Replacements in a nanobody against an Aeromonas helix-turn-helix protein

The site on this helix-turn-helix domain-containing protein from Aeromonas posed a mixed chemical problem. Aromatic and aliphatic side chains lay among acidic ones, so a binder had to cover greasy surface without stranding polar groups away from water. All structures and effects on binding here were computed by a structure prediction model, not measured.

Target sequence: MKEETTMSDEEIYFPNEVIWLQFEQGLSLLAAWRGNRGLSQAELADRLGISLGELVVMEQPDYQLTRQQLALLAEALNIQHEHLTD

Starting nanobody, numbered sequentially like the target: EVQLVESGGGVVQPGGSLRLSCAASGFTLSRYIMYWYRQAAGIERELIATIQSNGDTDYVDSVKGRFTISRDNSENTMYLQMNSLRAEDTGLYYCARRIRRTTTTLYWGQGTLVTVSS

Folding the sequences together gives this model.
């Protein structure tokens, strides 16, 4: 039987705080990870070399991260690509 | 197709126990983060418990020590053991699975009603 999606959570772990920030507080996945890492939007924007306004847009629920943005975020947040993608 | 069917709800006195079941089909339950929510009348659904693929669990403070989430992979079923039930635990209980990592949209069951009353 073909699985409904290819996005299984096998072998990928989310800190419980990220789950609760996302599902209890309604944060986007990126914003939940930033919160888990203890970074303000300004601090993360600075690490990425982008404006605060650009990061605010990237943290919107419907925003699709580019491959380059994803690579920079994984490094800045010390996470795997799979932690921010479907 | 993804389906979730809750069962095991009923009427119980304060201090009593119930075990809820969530039968999953269309996916392998142990490969996904699974959720229990509850909803009292007139209130938004509340996330109360999670279990991750590796078996790690977490709970909202109001149920810690009283509720235990578990699963039986051979039956593709998740459980919620509810002990020391209180009136405020009354509500409709739902199991859920997320659709994608990047959204908060969930697959839901129909829910099972738990009534705690003397």
């Amino acid at each position: 039987m073909k699985e409904e999606t290819t996005m299984s959570d096998e072998e990928i772990y989310f800190p419980n705080e990220v789950i609760w920030l996302q599902f209890e507080q309604g944060l986007s996945l990126l914003a939940a990870w930033r919160g888990n890492r203890g970074l303000s939007q300004a601090e993360l924007a600075d690490r990425l070399g982008i404006s605060l306004g650009e990061l605010v847009v990237m943290e919107q629920p419907d925003y699709q991260l580019t491959r380059q943005q994803l690579a920079l975020l994984a490094e800045a947040l010390n996470i795997q690509h799979e932690h921010l993608t479907d | 197709e993804v389906q979730l069917v809750e069962s095991g709800g009923g009427v119980v006195q304060p201090g009593g126990s119930l075990r809820l079941s969530c039968a999953a089909s269309g996916f392998t339950l142990s490969r996904y983060i699974m959720y229990w929510y509850r909803q009292a009348a007139g209130i938004e659904r509340e996330l109360i418990a999670t279990i991750q693929s590796n078996g790690d669990t977490d709970y909202v403070d109001s149920v810690k020590g009283r509720f235990t989430i578990s699963r039986d992979n051979s039956e593709n079923t998740m459980y919620l053991q509810m002990n020391s039930l209180r009136a405020e635990d009354t509500g409709l209980y739902y199991c859920a699975r997320r659709i994608r990592r990047t959204t908060t949209t969930l697959y839901w069951g129909q829910g099972t009603l738990v009534t705690v009353s003397s």

The first mutant of the binder was Tyr32Phe + Ile33Glu + Ile99Leu. In CDR1, Tyr32 had touched target Ser8, and Ile33 target Asp9, Phe14 and Ile19; Ile99 in CDR3 had no steady partner. The mutant was predicted to be severely damaging and could not be placed reliably. A carboxylate between acidic and hydrophobic groups was a plausible cause.

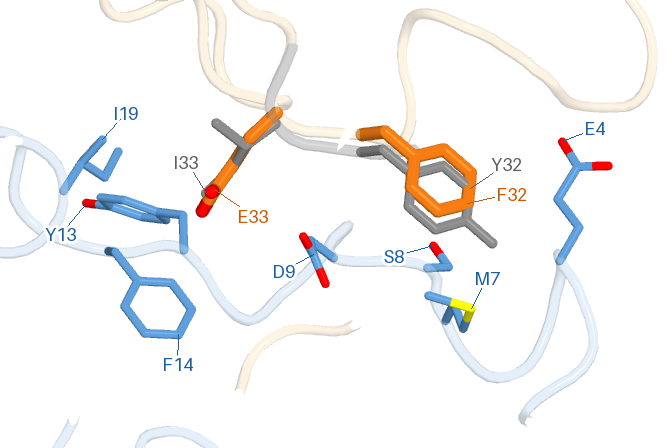
Ile33Glu and Tyr32Phe are shown with old side chains gray, new ones orange, and target residues, including Ser8, Asp9, Phe14 and Ile19, blue. Only one of the repeated predictions is pictured each time, with dashes for its possible hydrogen bonds; the description keeps to bonds found in a majority of the models.

Ile33Asn + Ser53Asn + Thr104His changed Ile33 again, along with CDR2 Ser53, which had grazed target Asp9 and Glu10, and CDR3 Thr104, which had rested on target Gln22 and Phe23. It came out behind in the prediction. Each new residue formed hydrogen bonds, but Asn33 left target Phe14 and Ile19, suggesting that polar contacts did not repay lost hydrophobic packing.

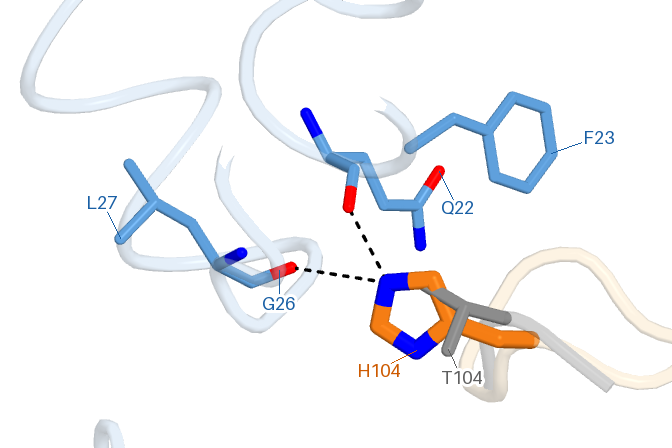
Thr104His is shown with target Gln22, Phe23, Gly26 and Leu27.

In Gly26Val + Tyr35Leu + Ser53Lys + Thr103Asn, only CDR1 Tyr35 had made firm contact, with target Phe23. The combination was predicted to be neutral and was not kept. Leu35 still met that ring and Lys53 reached target Glu10, so an aliphatic side chain seemed adequate at binder position 35.

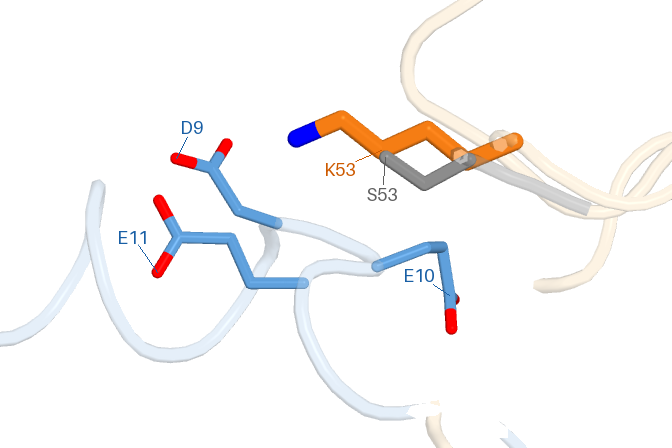
Ser53Lys is shown with target Asp9, Glu10 and Glu11.

Gly26Glu + Ile33Asn + Tyr35Thr + Thr104Tyr altered a noncontacting CDR1 glycine and residues that had covered target Phe14, Ile19 and Phe23. The predicted loss was large, and no dependable complex emerged. Making binder positions 33 and 35 small and polar together may have stripped too much hydrophobic surface.

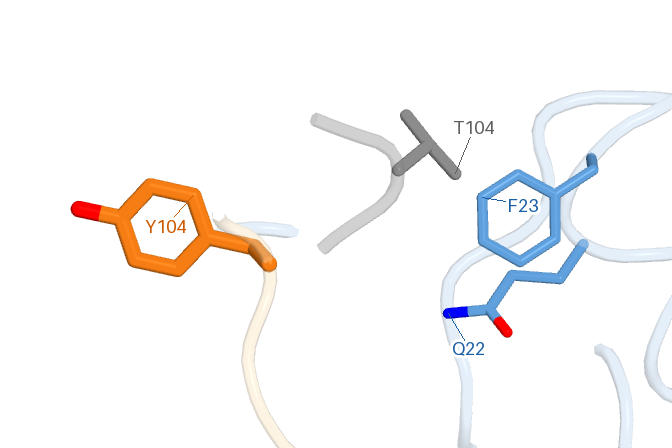
Thr104Tyr is laid onto the earlier design's pose beside target Gln22 and Phe23.

Tyr59Ala + Arg97His + Arg101Lys replaced two peripheral residues and CDR3 Arg101, which had paired with target Asp9, lain against target Met7, Ile12, Phe14 and Thr85, and bonded to the target backbone. It was predicted to be deleterious. Lys101 retained bonds to target Glu82 and Thr85 but lost target Met7, Asp9 and Ile12, perhaps because an amine cannot bridge as widely as a guanidinium group.

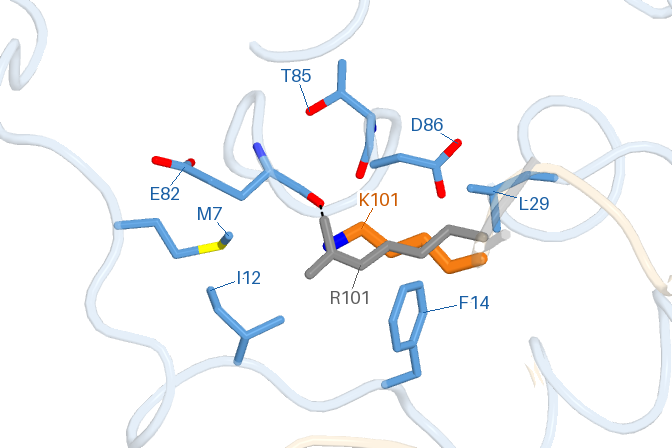
Arg101Lys is shown with target Ile12, Phe14, Glu82, Thr85 and Asp86.

Next came Thr50Ala + Asn54Ile + Tyr107Arg. In CDR2, Thr50 had touched target Trp20 and Asn54 target Tyr13, while CDR3 Tyr107 had skimmed target Glu4. The result was a predicted loss. Ile54 kept its partner, but Ala50 no longer reached the tryptophan, a likely contributor.

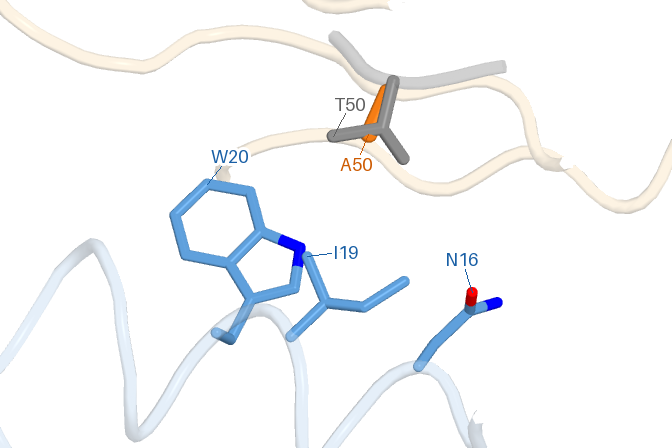
Thr50Ala is shown with target Asn16, Ile19 and Trp20.

Gly26Lys + Arg31Leu + Tyr35Gln + Thr104Ile involved the free glycine, the CDR1 salt bridge from Arg31 to target Glu10, and neighbors of target Phe23. It was predicted to be damaging. Gln35 and Ile104 still touched the ring, whereas Leu31 met the glutamate without pairing its charge. Either that or greater polarity at binder position 35 could have mattered.

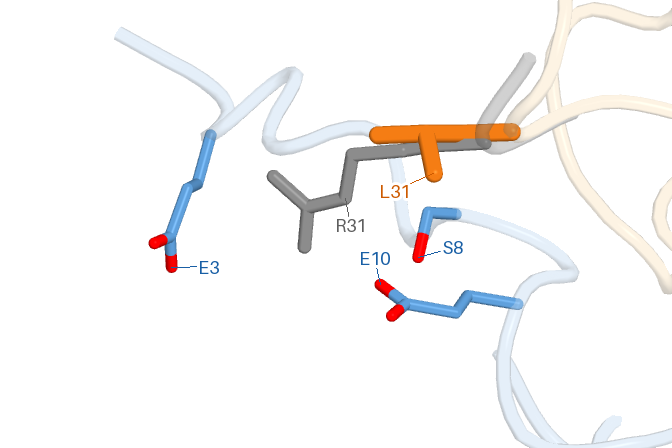
Arg31Leu is shown with target Glu3, Ser8 and Glu10.

Gly26Phe + Thr104Phe put rings in place of the same glycine and the threonine beside target Gln22 and Phe23. The pair was predicted to be tolerated, without gain, leaving the start as the best design so far. Phe104 also reached target Ile19, but the binder shifted and its Tyr35 left target Phe23, possibly an even trade.

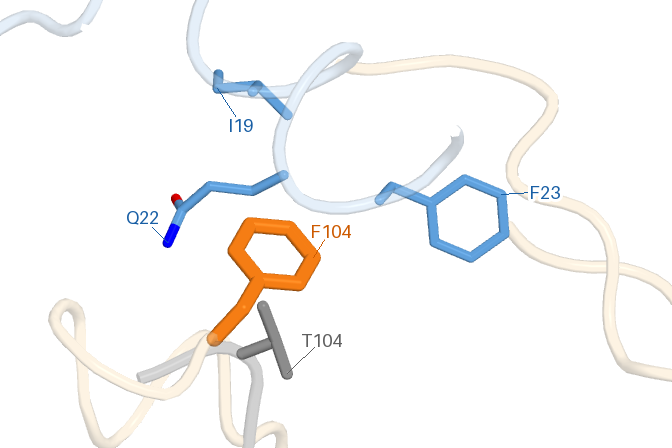
Thr104Phe is shown with target Ile19, Gln22 and Phe23.

Ser53Gly + Asp58Gly removed two CDR2 side chains. Ser53 had made only glancing contact, while Asp58 had touched target Asn16 and hydrogen-bonded to target Trp20. This mutant came out ahead in the prediction and became the best design so far. Binder Thr50 now bonded to target Trp20, the binder Thr57 backbone to target Asn16, and binder Arg100 paired with target Asp86. Although some other contacts lapsed, the glycines may have let the loop settle more comfortably.

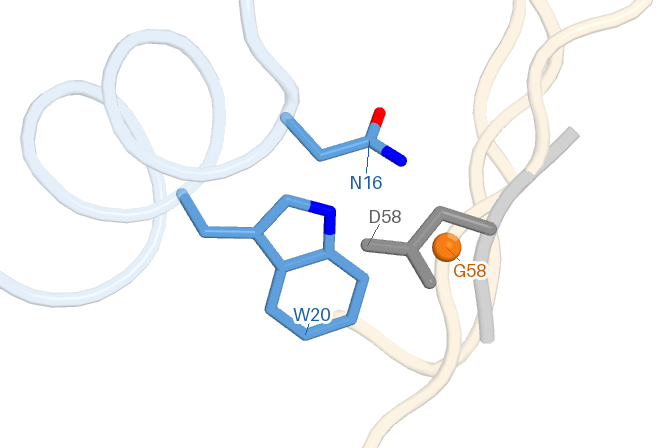
Asp58Gly is shown with target Asn16 and Trp20.

On that background came Gly26Asn + Arg101Asn + Leu106Ile. Gly26 had brushed target Met1, Arg101 had engaged target Phe14 and the target's C-terminal backbone, and CDR3 Leu106 had covered target Phe23. A large predicted loss followed, with no credible binding arrangement. Asparagine was probably too short to stand in for arginine, though the other replacements may have contributed.

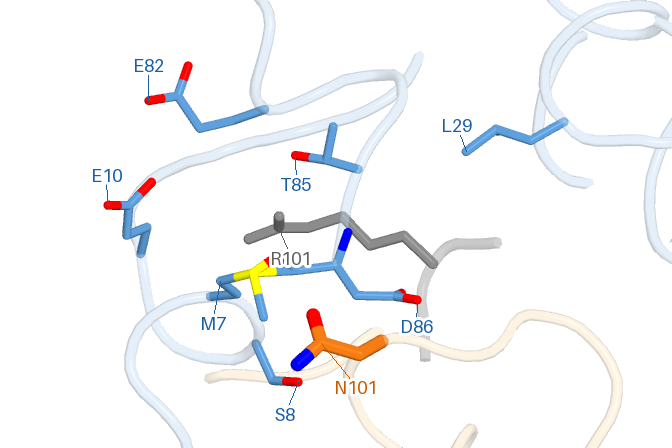
Arg101Asn is laid onto the earlier design's pose near target Glu82, Thr85 and Asp86.

Ile99Ser + Arg101Gln + Thr102Arg changed the unengaged Ile99, the same arginine, and Thr102, which had lain against target Thr85 and bonded to target Asp86. It was predicted to be strongly deleterious. Gln101 kept only a main-chain bond to target Asp86, and Arg102 reached target Leu29 and Leu84. An arginine one place along apparently could not restore the original network.

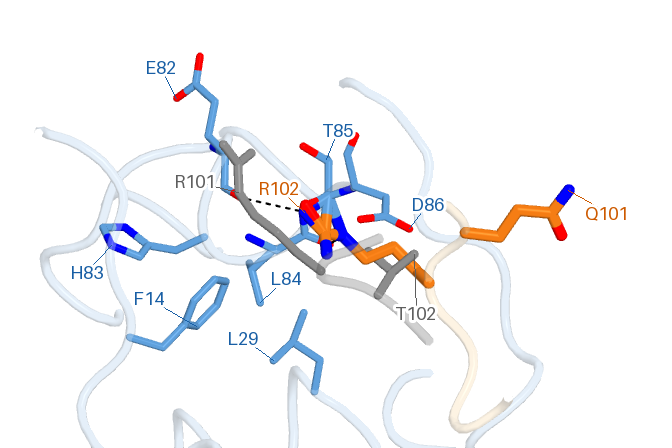
Thr102Arg and Arg101Gln are shown with target Phe14, Leu29 and Glu82 through Asp86.

In Gln52Leu + Arg100Gly, the CDR2 glutamine had nestled among target Tyr13, Phe14 and Ile19, bonding to the Phe14 backbone, and the CDR3 arginine had paired with target Asp86. The mutant came out far behind in the prediction, its placement uncertain. Leucine cannot make that side-chain hydrogen bond, and glycine may have loosened CDR3 while removing the aspartate's partner.

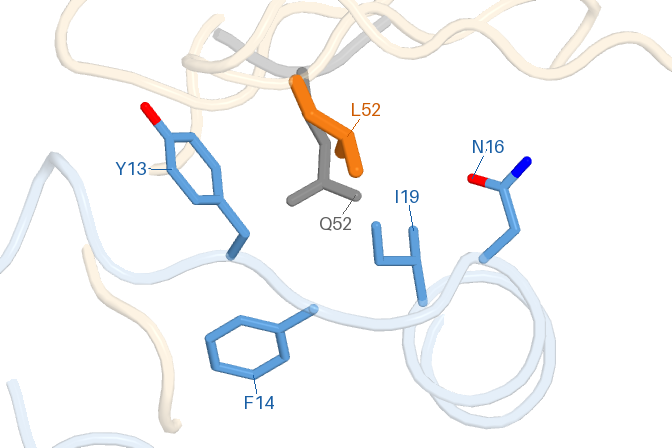
Gln52Leu is shown with target Tyr13, Phe14, Asn16 and Ile19.

Gly53Ser + Ile99Arg + Arg100Ser + Thr104Pro changed two scarcely engaged residues, the partner of target Asp86, and the threonine on target Gln22 and Phe23. It was predicted to be damaging. Ser100 hydrogen-bonded to the aspartate and Pro104 kept the packing, but binder Thr102 lost its main-chain bond to target Asp86. Proline may have distorted the loop.

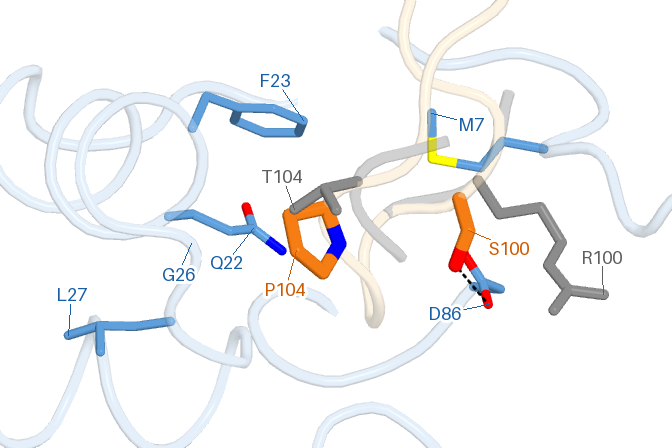
Thr104Pro and Arg100Ser are shown with target Gln22, Phe23 and Asp86.

Gly58Leu + Thr103Ser + Thr104Pro + Leu106Ser altered the glycine near target Asn16 and Trp20 and the CDR3 residues around target Phe23. The predicted loss was severe, and the complex could not be modelled with confidence. Crowding in CDR2, a constrained CDR3 and an uncovered phenylalanine were all possible causes.

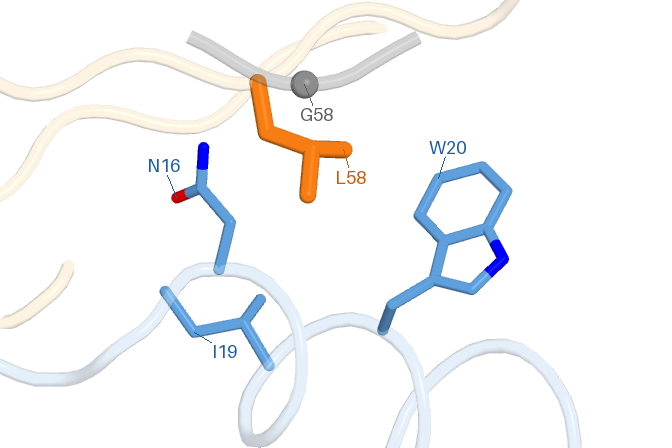
Gly58Leu is shown with target Asn16, Ile19 and Trp20.

Asn54Gln + Tyr59Val replaced CDR2 residues that had touched target Tyr13 and, faintly, target Trp20. It came out behind in the prediction. Gln54 found no lasting partner and binder Thr50 lost its hold on the tryptophan, suggesting that the whole loop's fit had been disturbed.

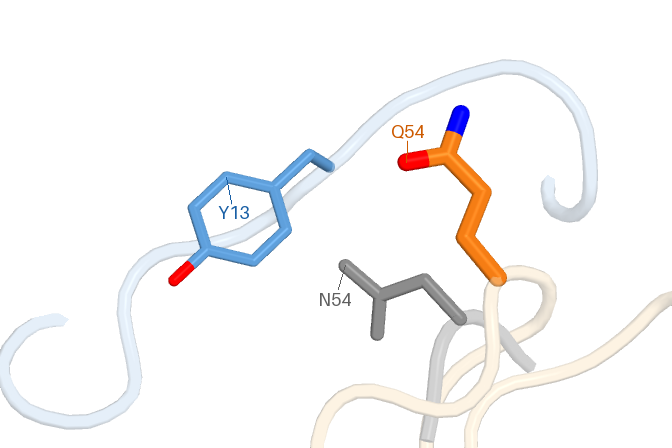
Asn54Gln is shown with target Tyr13.

Arg31Lys + Arg100Thr + Thr103Ser + Thr104Ser followed. By then Arg31 only grazed target Glu4, Ser8 and Asp9, Arg100 paired with target Asp86, and the threonines bordered target Gln22 and Phe23. The mutant was predicted to be advantageous, and all four replacements were carried forward. Lys31 had no steady contact, and Thr100 hydrogen-bonded to the aspartate. Binder Tyr35, Leu47 and Thr102 gained packing against target Ile19, Phe23 and Leu29, respectively, so smaller CDR3 side chains may have allowed a closer hydrophobic fit.

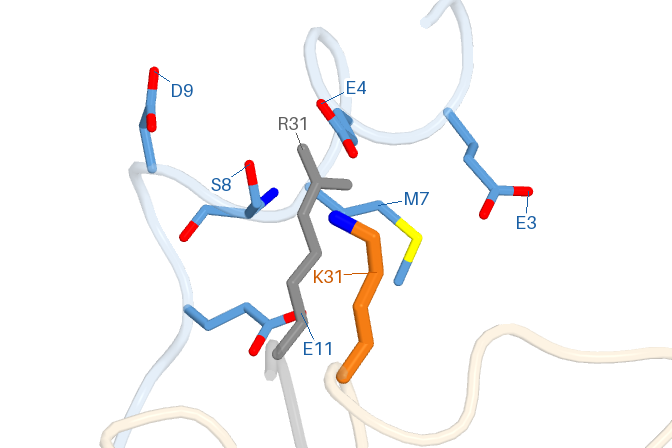
Arg31Lys is shown with target Glu4, Ser8, Asp9 and Glu11.

Arg98Gln + Thr100Ser + Leu106Met lay wholly in CDR3. Arg98 had bonded to target Gln22 and, like Leu106, touched target Phe23, while Thr100 had bonded to target Asp86. A predicted gain made this the best design so far. Gln98 and Met106 stayed on the ring and Ser100 kept the hydrogen bond, so the contacts did not explain the improvement.

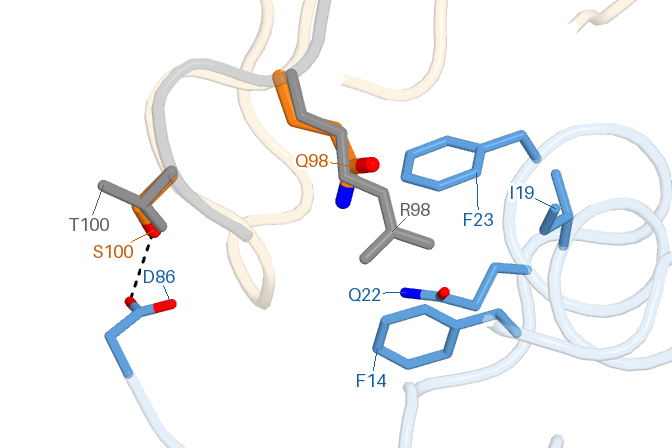
Arg98Gln and Thr100Ser are shown with target Gln22, Phe23 and Asp86.

Ser104Gly + Met106Phe changed residues that had touched target Phe23, the serine only lightly. It was predicted to be highly deleterious. Phe106 still met the ring, but binder Arg101 lost target Ile12, and binder Thr102 lost target Leu29 and Leu84. Added bulk or flexibility may have displaced the CDR3 tip.

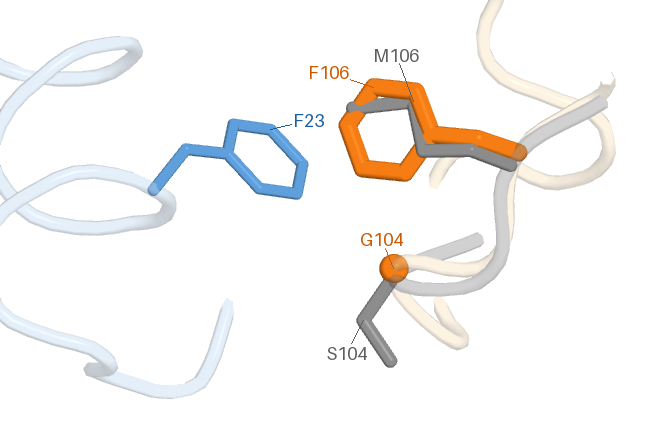
Met106Phe and Ser104Gly are shown with target Phe23.

Thr102Ser + Ser104Tyr replaced that same serine and the threonine seated among target Leu29, Leu84, Thr85 and Asp86. The pair came out far behind in the prediction. Ser102 merely brushed target Leu84, while Tyr104 reached target Pro61 and the backbone of target Leu27 and Ser28. The threonine methyl may have been needed, or the tyrosine may have pulled the loop away.

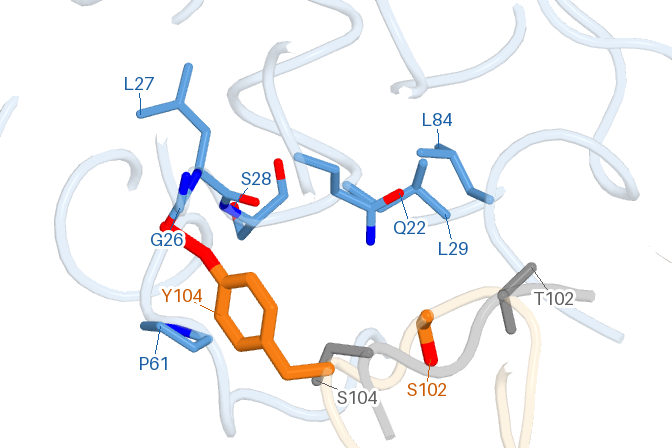
Thr102Ser and Ser104Tyr are shown with target Leu27, Ser28, Leu29, Pro61 and Leu84.

The best design overall carried Arg31Lys + Ser53Gly + Asp58Gly + Arg98Gln + Arg100Ser + Thr103Ser + Thr104Ser + Leu106Met. It came out far ahead of the start in the prediction, with a confidently modelled interface.

Final sequence: EVQLVESGGGVVQPGGSLRLSCAASGFTLSKYIMYWYRQAAGIERELIATIQGNGDTGYVDSVKGRFTISRDNSENTMYLQMNSLRAEDTGLYYCARQISRTSSTMYWGQGTLVTVSS

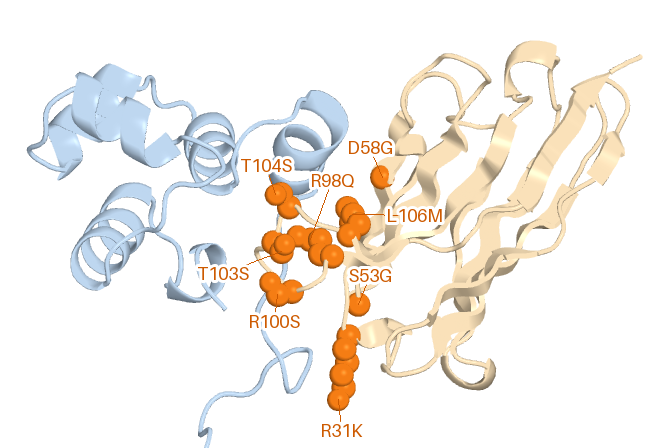
The whole final complex is shown with the target pale blue, the binder pale orange, and side chains differing from the start as orange spheres.

The predictions favored a binder that covered the target's hydrophobic patch while hydrogen-bonding to its C-terminal end, although combined replacements left each individual preference an inference. In CDR3, they favored Arg101, long enough to span target Ile12, Phe14 and the backbone of target Glu82 and Thr85, and Thr102, which packed against target Leu29 and Leu84 while bonding to target Asp86. A small hydroxyl side chain sufficed at binder position 100, so the acidic surface did not demand salt bridges. Binder Ile33, Tyr35, Gln98 and Met106, with framework Leu47 and Val60, covered target Phe14, Ile19, Trp20 and Phe23. In CDR2, the preferred set was Thr50 against target Trp20, the amides Gln52 and Asn54 against target Tyr13, and glycines at 53 and 58.

Predicted losses accompanied any replacement of binder Thr50, Gln52, Asn54, Arg101 or Thr102, polar residues at binder position 33, threonine or glutamine at 35, proline, glycine or tyrosine at 104, and isoleucine, serine or phenylalanine at 106. On this evidence, those were the changes to avoid.